# Designing a minibinder for glutamine amidotransferase

Target, glutamine amidotransferase: MTASLSAHALPVLILHTGDPNDTLRARHGGYGEQLRAAAGLAPEQAQIVPVFRGERPQAPSAYRAALITGSPAMVTDHEPWSEDTAQWLRTAAAAGLPMFGVCYGHQLLAYALGGEVGDNPAGREVGTQAITLTEAGLNDAMLQGMPEHFPAQTVHMQTLLRLTDGARVLARSAMDPHQLIRWTPTCYSAQFHPEFGAAFLREHLEYYAEPYGREGIDAQARAQAVGDTPQAATLLRRFLRTCAAA

Starting binder: GRTPEEEAEVARLKKRFKELNAQYMALTPRAYIEGNAGDKELIRQMDALEEQMYAIRDRLVALR

The structures and binding effects described here, however plausible, are predictions and have not been measured.

## 1. p.Arg57Leu

Is p.Arg57Leu expected to enhance or reduce the starting binder's affinity?

Result: Expected to reduce it greatly.

Arg57, on the binder's second helix, rests against target Pro121 and Pro177 and hydrogen-bonds to target Thr159. Leucine is shorter and cannot make that bond, which may explain the loss, although the variant cannot be placed reliably on the target. The starting design remains the current lead.

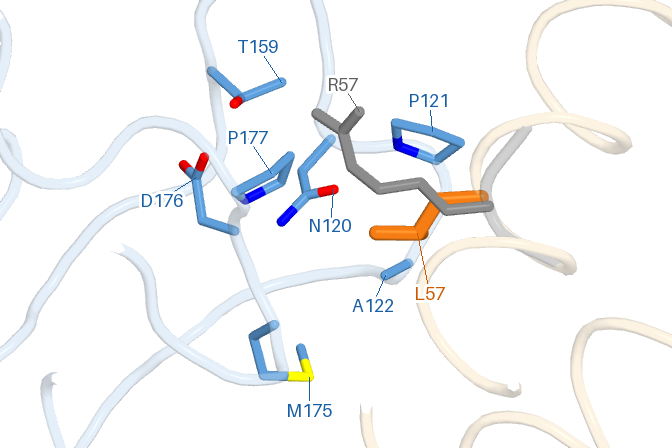
Close-up of p.Arg57Leu laid onto the starting pose, with the old side chain gray, the new one orange and target residues, including Pro121, Thr159 and Pro177, blue. Each close-up shows one of several predicted models, with close polar atoms joined by dashes; the text follows the consensus of the predictions, so the two can differ.

## 2. p.Arg57Lys

What is the predicted binding consequence of p.Arg57Lys?

Result: Sharply reduced binding.

Lysine keeps the positive charge, yet again no dependable bound structure emerges. Charge alone therefore seems insufficient: arginine's broad, flat end may lie against the target's prolines and reach a hydrogen-bond partner in a way lysine cannot. Arg57 stays.

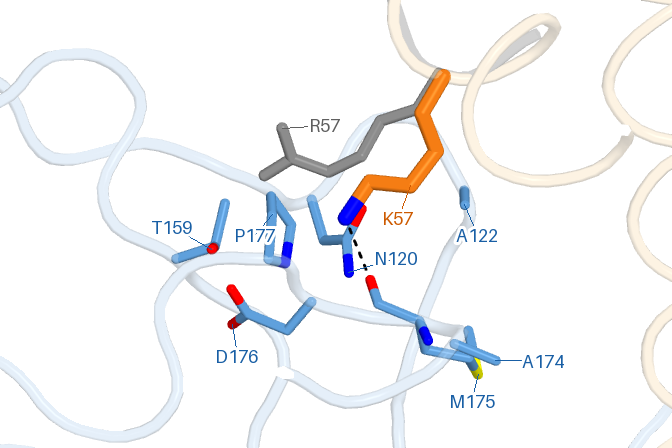
Close-up of p.Arg57Lys with target Asn120, Thr159 and Pro177.

## 3. p.Ile43Phe

Before p.Ile43Phe goes on an order sheet, is it predicted to hurt binding?

Result: No, it is predicted to help a great deal.

On the binder's second helix, both isoleucine and phenylalanine touch target His149. With the partner unchanged, the gain probably reflects a better fit, since an aromatic ring offers histidine a flat face that a branched side chain lacks. This variant becomes the current lead.

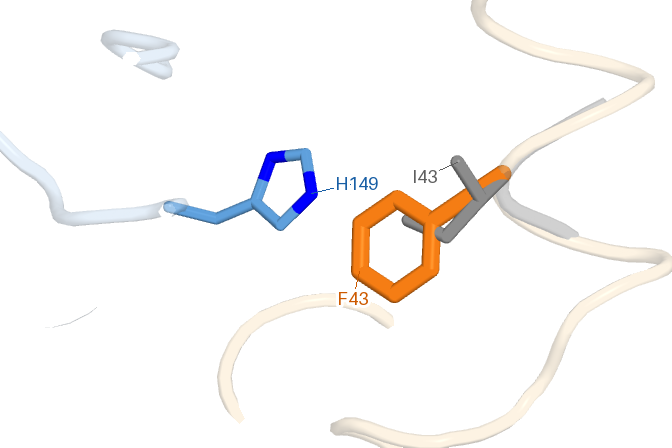
Close-up of p.Ile43Phe with target His149.

## 4. p.Met53Phe

Is modelled binding better after p.Met53Phe, or not?

Result: It is not. Modelled binding is far worse.

Met53, on the binder's second helix, sits against Ala174 in a target loop. Methionine can bend to fit a tight space, whereas a rigid ring may crowd it, but there is no trustworthy model of the variant complex to confirm this. The current lead keeps Met53.

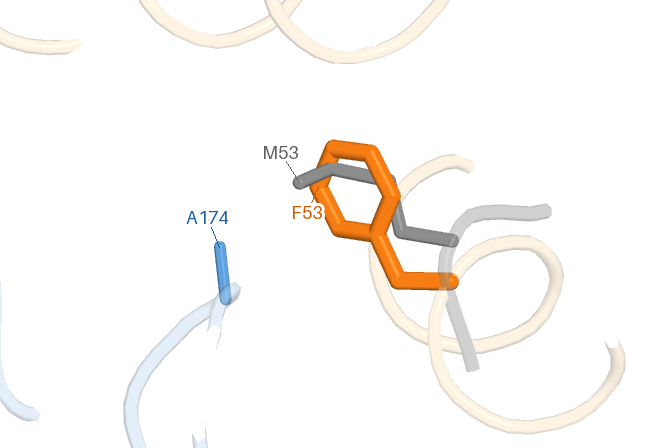
Close-up of p.Met53Phe with target Ala174.

## 5. p.Arg64Asp

Compared with the current lead, does the p.Arg64Asp variant have improved predicted binding?

Result: No, predicted binding declines steeply.

Arg64, the binder's last residue, forms a salt bridge with target Glu116. Aspartate is short, shares the glutamate's negative charge and makes no lasting contact. Elsewhere, binder Glu50 now touches target Ala174 and binder Arg57 hydrogen-bonds to target Asn120, apparently without making up for the lost bridge. The mutation is dropped.

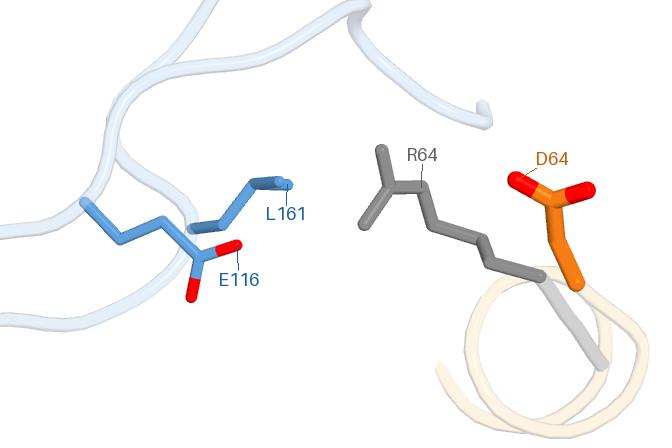
Close-up of p.Arg64Asp with target Glu116 and Leu161.

## 6. p.Phe43Leu

Would p.Phe43Leu be likely to compromise the binder's hold on the target?

Result: Yes, the hold is expected to weaken severely.

Leucine still meets target His149, as phenylalanine does. With both leucine and isoleucine far behind phenylalanine, the likely lesson is that this contact needs a ring's shape more than it needs hydrophobicity. Phe43 stays.

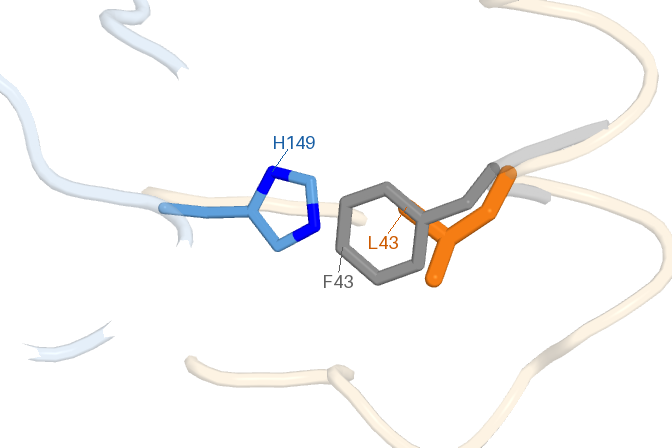
Close-up of p.Phe43Leu with target His149.

## 7. p.Phe17Tyr, p.Tyr32Asp and p.Met46Tyr

Are p.Phe17Tyr, p.Tyr32Asp and p.Met46Tyr together expected to enhance or reduce affinity?

Result: Expected to reduce it greatly.

On the binder's first helix, Phe17 lies against target Ala122 and Met175, while Tyr32 covers target Ala130, Phe150 and Pro151 and hydrogen-bonds to the Ala130 backbone. Met46, on the second helix, only grazes that alanine.

The variant has no convincing bound arrangement. Putting a charge on the nonpolar patch beneath Tyr32 is a plausible cause, but the three mutations cannot be separated. None is kept.

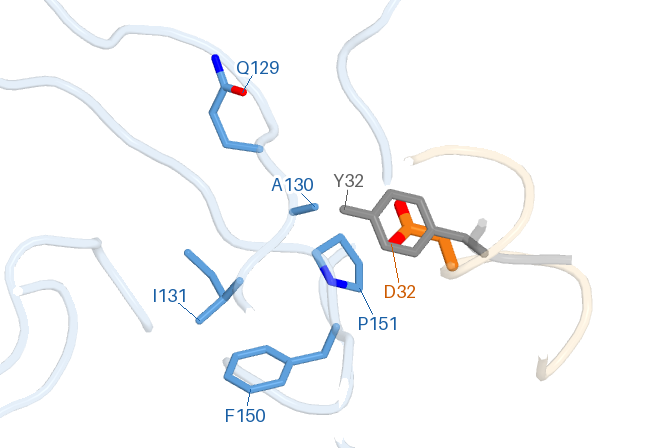
Close-up of p.Tyr32Asp with target Ala130, Phe150 and Pro151.

## 8. p.Tyr54Trp

In short, what does p.Tyr54Trp do to computed binding?

Result: Computed binding is essentially unaltered.

Tyr54, on the binder's second helix, contacts target Arg172, Ala174 and Pro177 and hydrogen-bonds to the backbone of target Ser173. Tryptophan retains all this, packs against Ser173 too and bonds to the Ala174 backbone.

Meanwhile, binder Glu50 trades its packing and salt bridge with target Arg172 for contact with Ala174, and binder Arg57 leaves target Pro121 while gaining a hydrogen bond to Asn120. Gains and losses may cancel. The current lead keeps Tyr54.

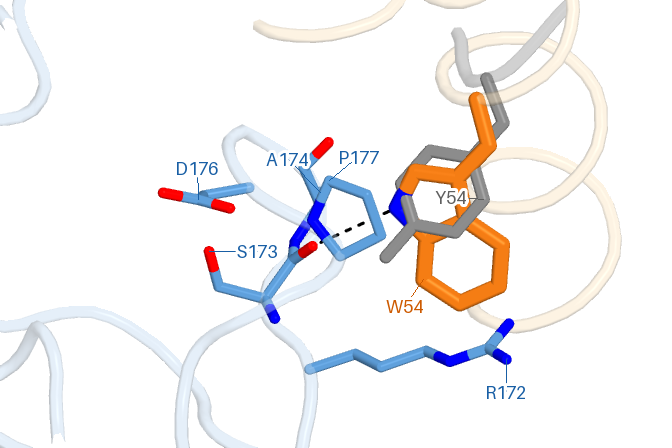
Close-up of p.Tyr54Trp with target Arg172, Ser173, Ala174 and Pro177.

## 9. p.Asn21Leu

Should someone ordering p.Asn21Leu expect it to hurt binding?

Result: Yes, predicted binding suffers.

Asn21, on the binder's first helix, touches target Met175, and so does leucine. A hydrophobic residue might seem a natural partner for methionine, and the contacts do not explain the decline. Asn21 stays.

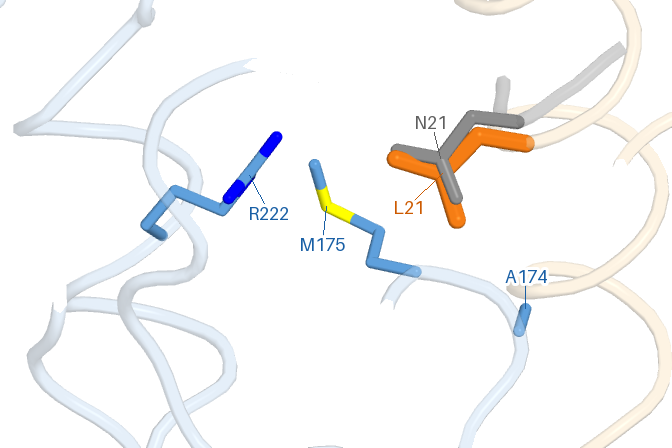
Close-up of p.Asn21Leu with target Ala174, Met175 and Arg222.

## 10. p.Tyr54Glu

Is predicted binding better after p.Tyr54Glu, or not?

Result: No. It is predicted to be far worse.

Glutamate keeps none of the tyrosine's contacts with target Arg172, Ser173, Ala174 and Pro177. Other binder residues also let go: Tyr32 loses its hydrogen bond to target Ala130, Glu50 its packing against target Arg172, and Arg57 its contact with target Pro121. A ring at position 54 thus seems to help seat the wider interface. The mutation is dropped.

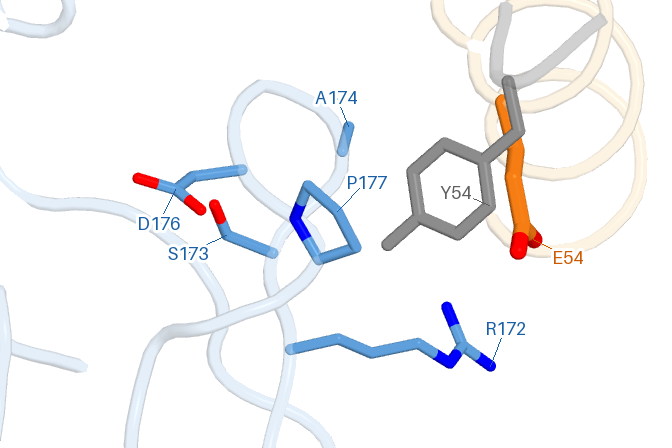
Close-up of p.Tyr54Glu with target Arg172, Ser173, Ala174 and Pro177.

## 11. p.Tyr32Phe

Set beside the current lead, does the p.Tyr32Phe variant show improved modelled binding?

Result: Yes, modelled binding improves.

Removing the hydroxyl sacrifices the hydrogen bond to the backbone of target Ala130. The ring still covers target Ala130, Phe150 and Pro151, and now reaches His149 as well. This largely nonpolar patch appears to value ring packing above that bond. The variant, carrying Phe32 and Phe43, becomes the current lead.

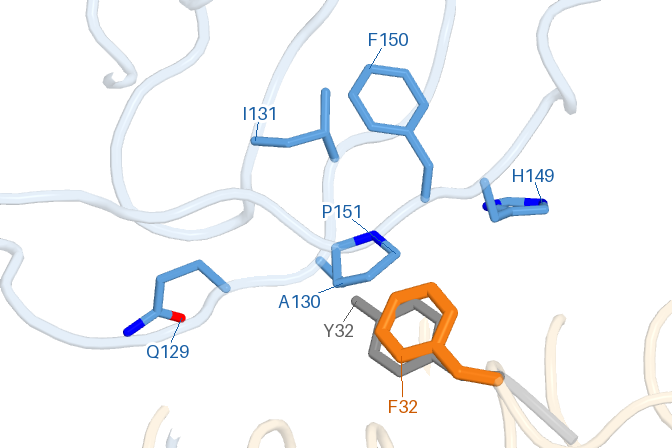
Close-up of p.Tyr32Phe with target Ala130, His149, Phe150 and Pro151.

## 12. p.Tyr24Phe, p.Phe32Ala and p.Asp47Lys

Would combining p.Tyr24Phe, p.Phe32Ala and p.Asp47Lys be likely to compromise the binder's hold?

Result: Yes, the hold is predicted to loosen.

On the binder's first helix, Phe24 keeps tyrosine's contact with target Ala174 and adds Ala130, but Ala32 no longer engages the patch its ring covered. On the second helix, Lys47 merely brushes target Arg172, as aspartate does, and Arg57 loses target Pro121. The missing ring is the likeliest cause, though it is not tested alone here. The current lead stands.

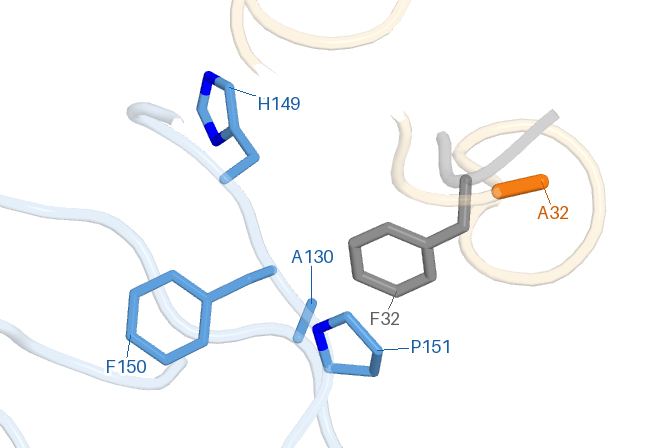
Close-up of p.Phe32Ala with target Ala130, His149, Phe150 and Pro151.

## 13. p.Tyr24His, p.Pro29Tyr and p.Arg57Trp

Are p.Tyr24His, p.Pro29Tyr and p.Arg57Trp together expected to enhance or reduce affinity?

Result: Expected to enhance it.

Binder His24 preserves the contact with target Ala174. Further along the first helix, Tyr29 reaches target Ala225, where proline has no stable partner. Binder Trp57 still lies against target Pro121 and Pro177, adds His178, and hydrogen-bonds to Asn120 in place of Thr159. Like arginine, tryptophan combines a flat surface with a hydrogen-bond donor, which may be why it fits.

Elsewhere, binder Thr28 gains contact with target Gln129, binder Asp47 comes near the like-charged target Glu148, and binder Glu50 loses its packing and salt bridge with target Arg172. No single mutation can take the credit, and all three enter the current lead.

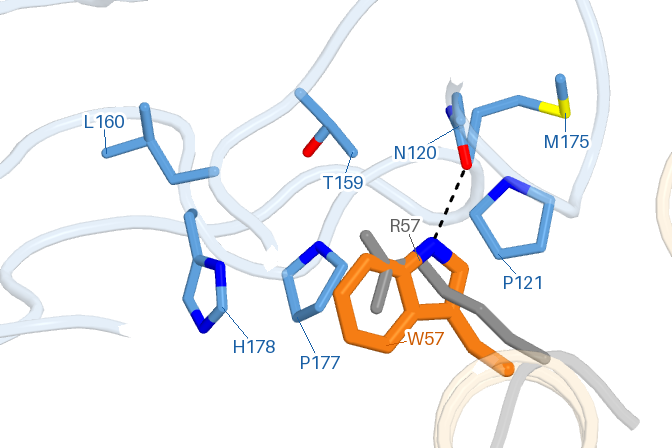
Close-up of p.Arg57Trp with target Asn120, Pro121, Pro177 and His178.

## 14. p.Phe32Glu, p.Asp47Tyr and p.Trp57Ile

What is the predicted binding consequence of combining p.Phe32Glu, p.Asp47Tyr and p.Trp57Ile?

Result: Greatly reduced binding.

In the current lead, Phe32 covers the patch around target Phe150, Asp47 hydrogen-bonds to target His149 near Glu148, and Trp57 lies across the target's Pro121 and Pro177. Losing both rings could well undo the interface, but the variant's placement is too uncertain to read new contacts, and blame cannot be divided. None is carried forward.

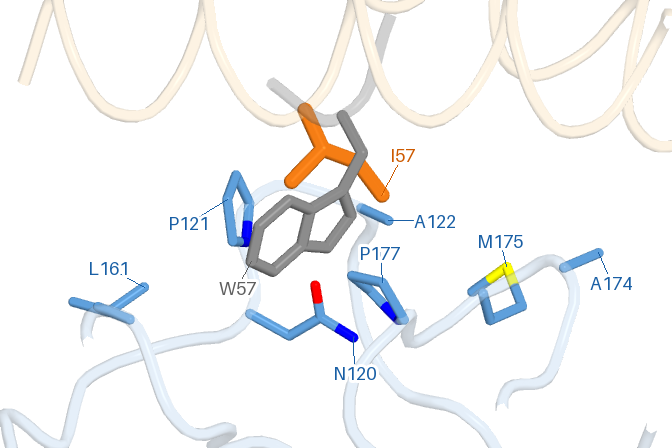
Close-up of p.Trp57Ile with target Asn120, Pro121 and Pro177.

## 15. p.Phe43His

Before p.Phe43His is ordered, do the predictions say it hurts binding?

Result: No, it is predicted to be essentially neutral.

Binder His43 rests against target His149 as phenylalanine does. Histidine is more polar than leucine or isoleucine, yet it matches phenylalanine where they fall short, which supports the inference that a flat ring matters here. The current lead keeps Phe43.

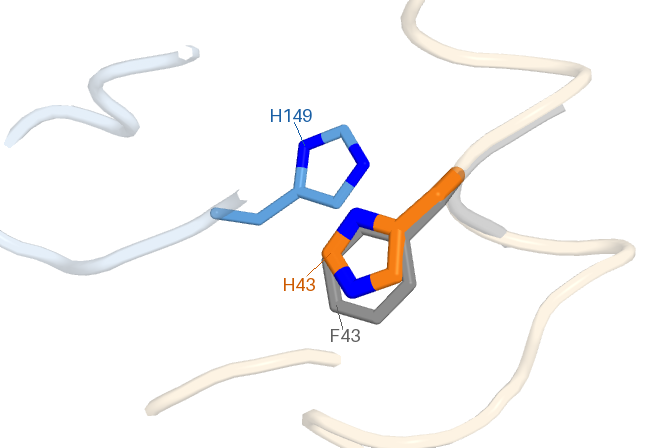
Close-up of p.Phe43His with target His149.

## 16. p.Phe32Glu

Is computed binding better after p.Phe32Glu alone, or not?

Result: It is not. Computed binding is worse.

Where phenylalanine covers target Ala130, His149, Phe150 and Pro151, glutamate only skims Ala130 and Pro151. Binder Thr28 and Tyr29 also lose target Gln129 and Ala225, respectively, while binder Asp47 no longer sits close to target Glu148. The ring probably helps anchor this stretch of the first helix. Phe32 stays.

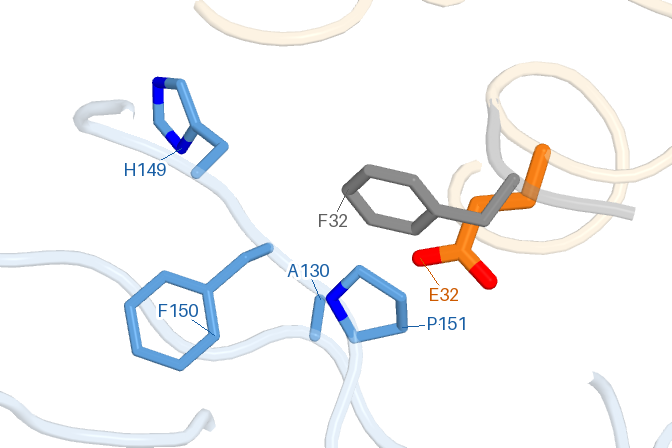
Close-up of p.Phe32Glu with target Ala130, His149, Phe150 and Pro151.

## What this target wants from a binder

The best design overall is variant 13, predicted to bind far better than the start. It carries p.Tyr24His, p.Pro29Tyr, p.Tyr32Phe, p.Ile43Phe and p.Arg57Trp.

Final binder: GRTPEEEAEVARLKKRFKELNAQHMALTYRAFIEGNAGDKELFRQMDALEEQMYAIWDRLVALR

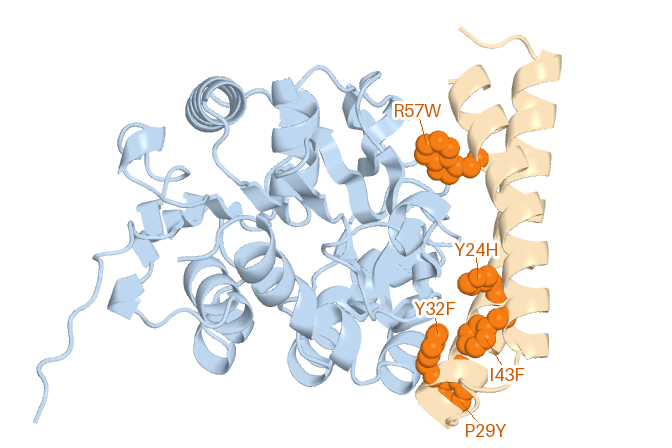
The whole final complex, with the target pale blue, the binder pale orange and side chains that differ from the start as orange spheres.

The predictions favor aromatic rings at three binder positions: phenylalanine at 32 over target Ala130, Phe150 and Pro151; phenylalanine or histidine at 43 against target His149; and tyrosine or tryptophan at 54, bonding to the backbone of target Ser173. At 57 they favor a broad, flat hydrogen-bond donor beside target Pro121 and Pro177, either arginine or tryptophan, the latter tested only alongside His24 and Tyr29. They also favor keeping binder Arg64 opposite target Glu116, flexible Met53 against target Ala174, and Asn21 beside target Met175.

The binder choices they disfavor are aliphatic side chains at 43 or 57, lysine at 57, phenylalanine at 53, leucine at 21, and acidic residues at 32, 54 or 64.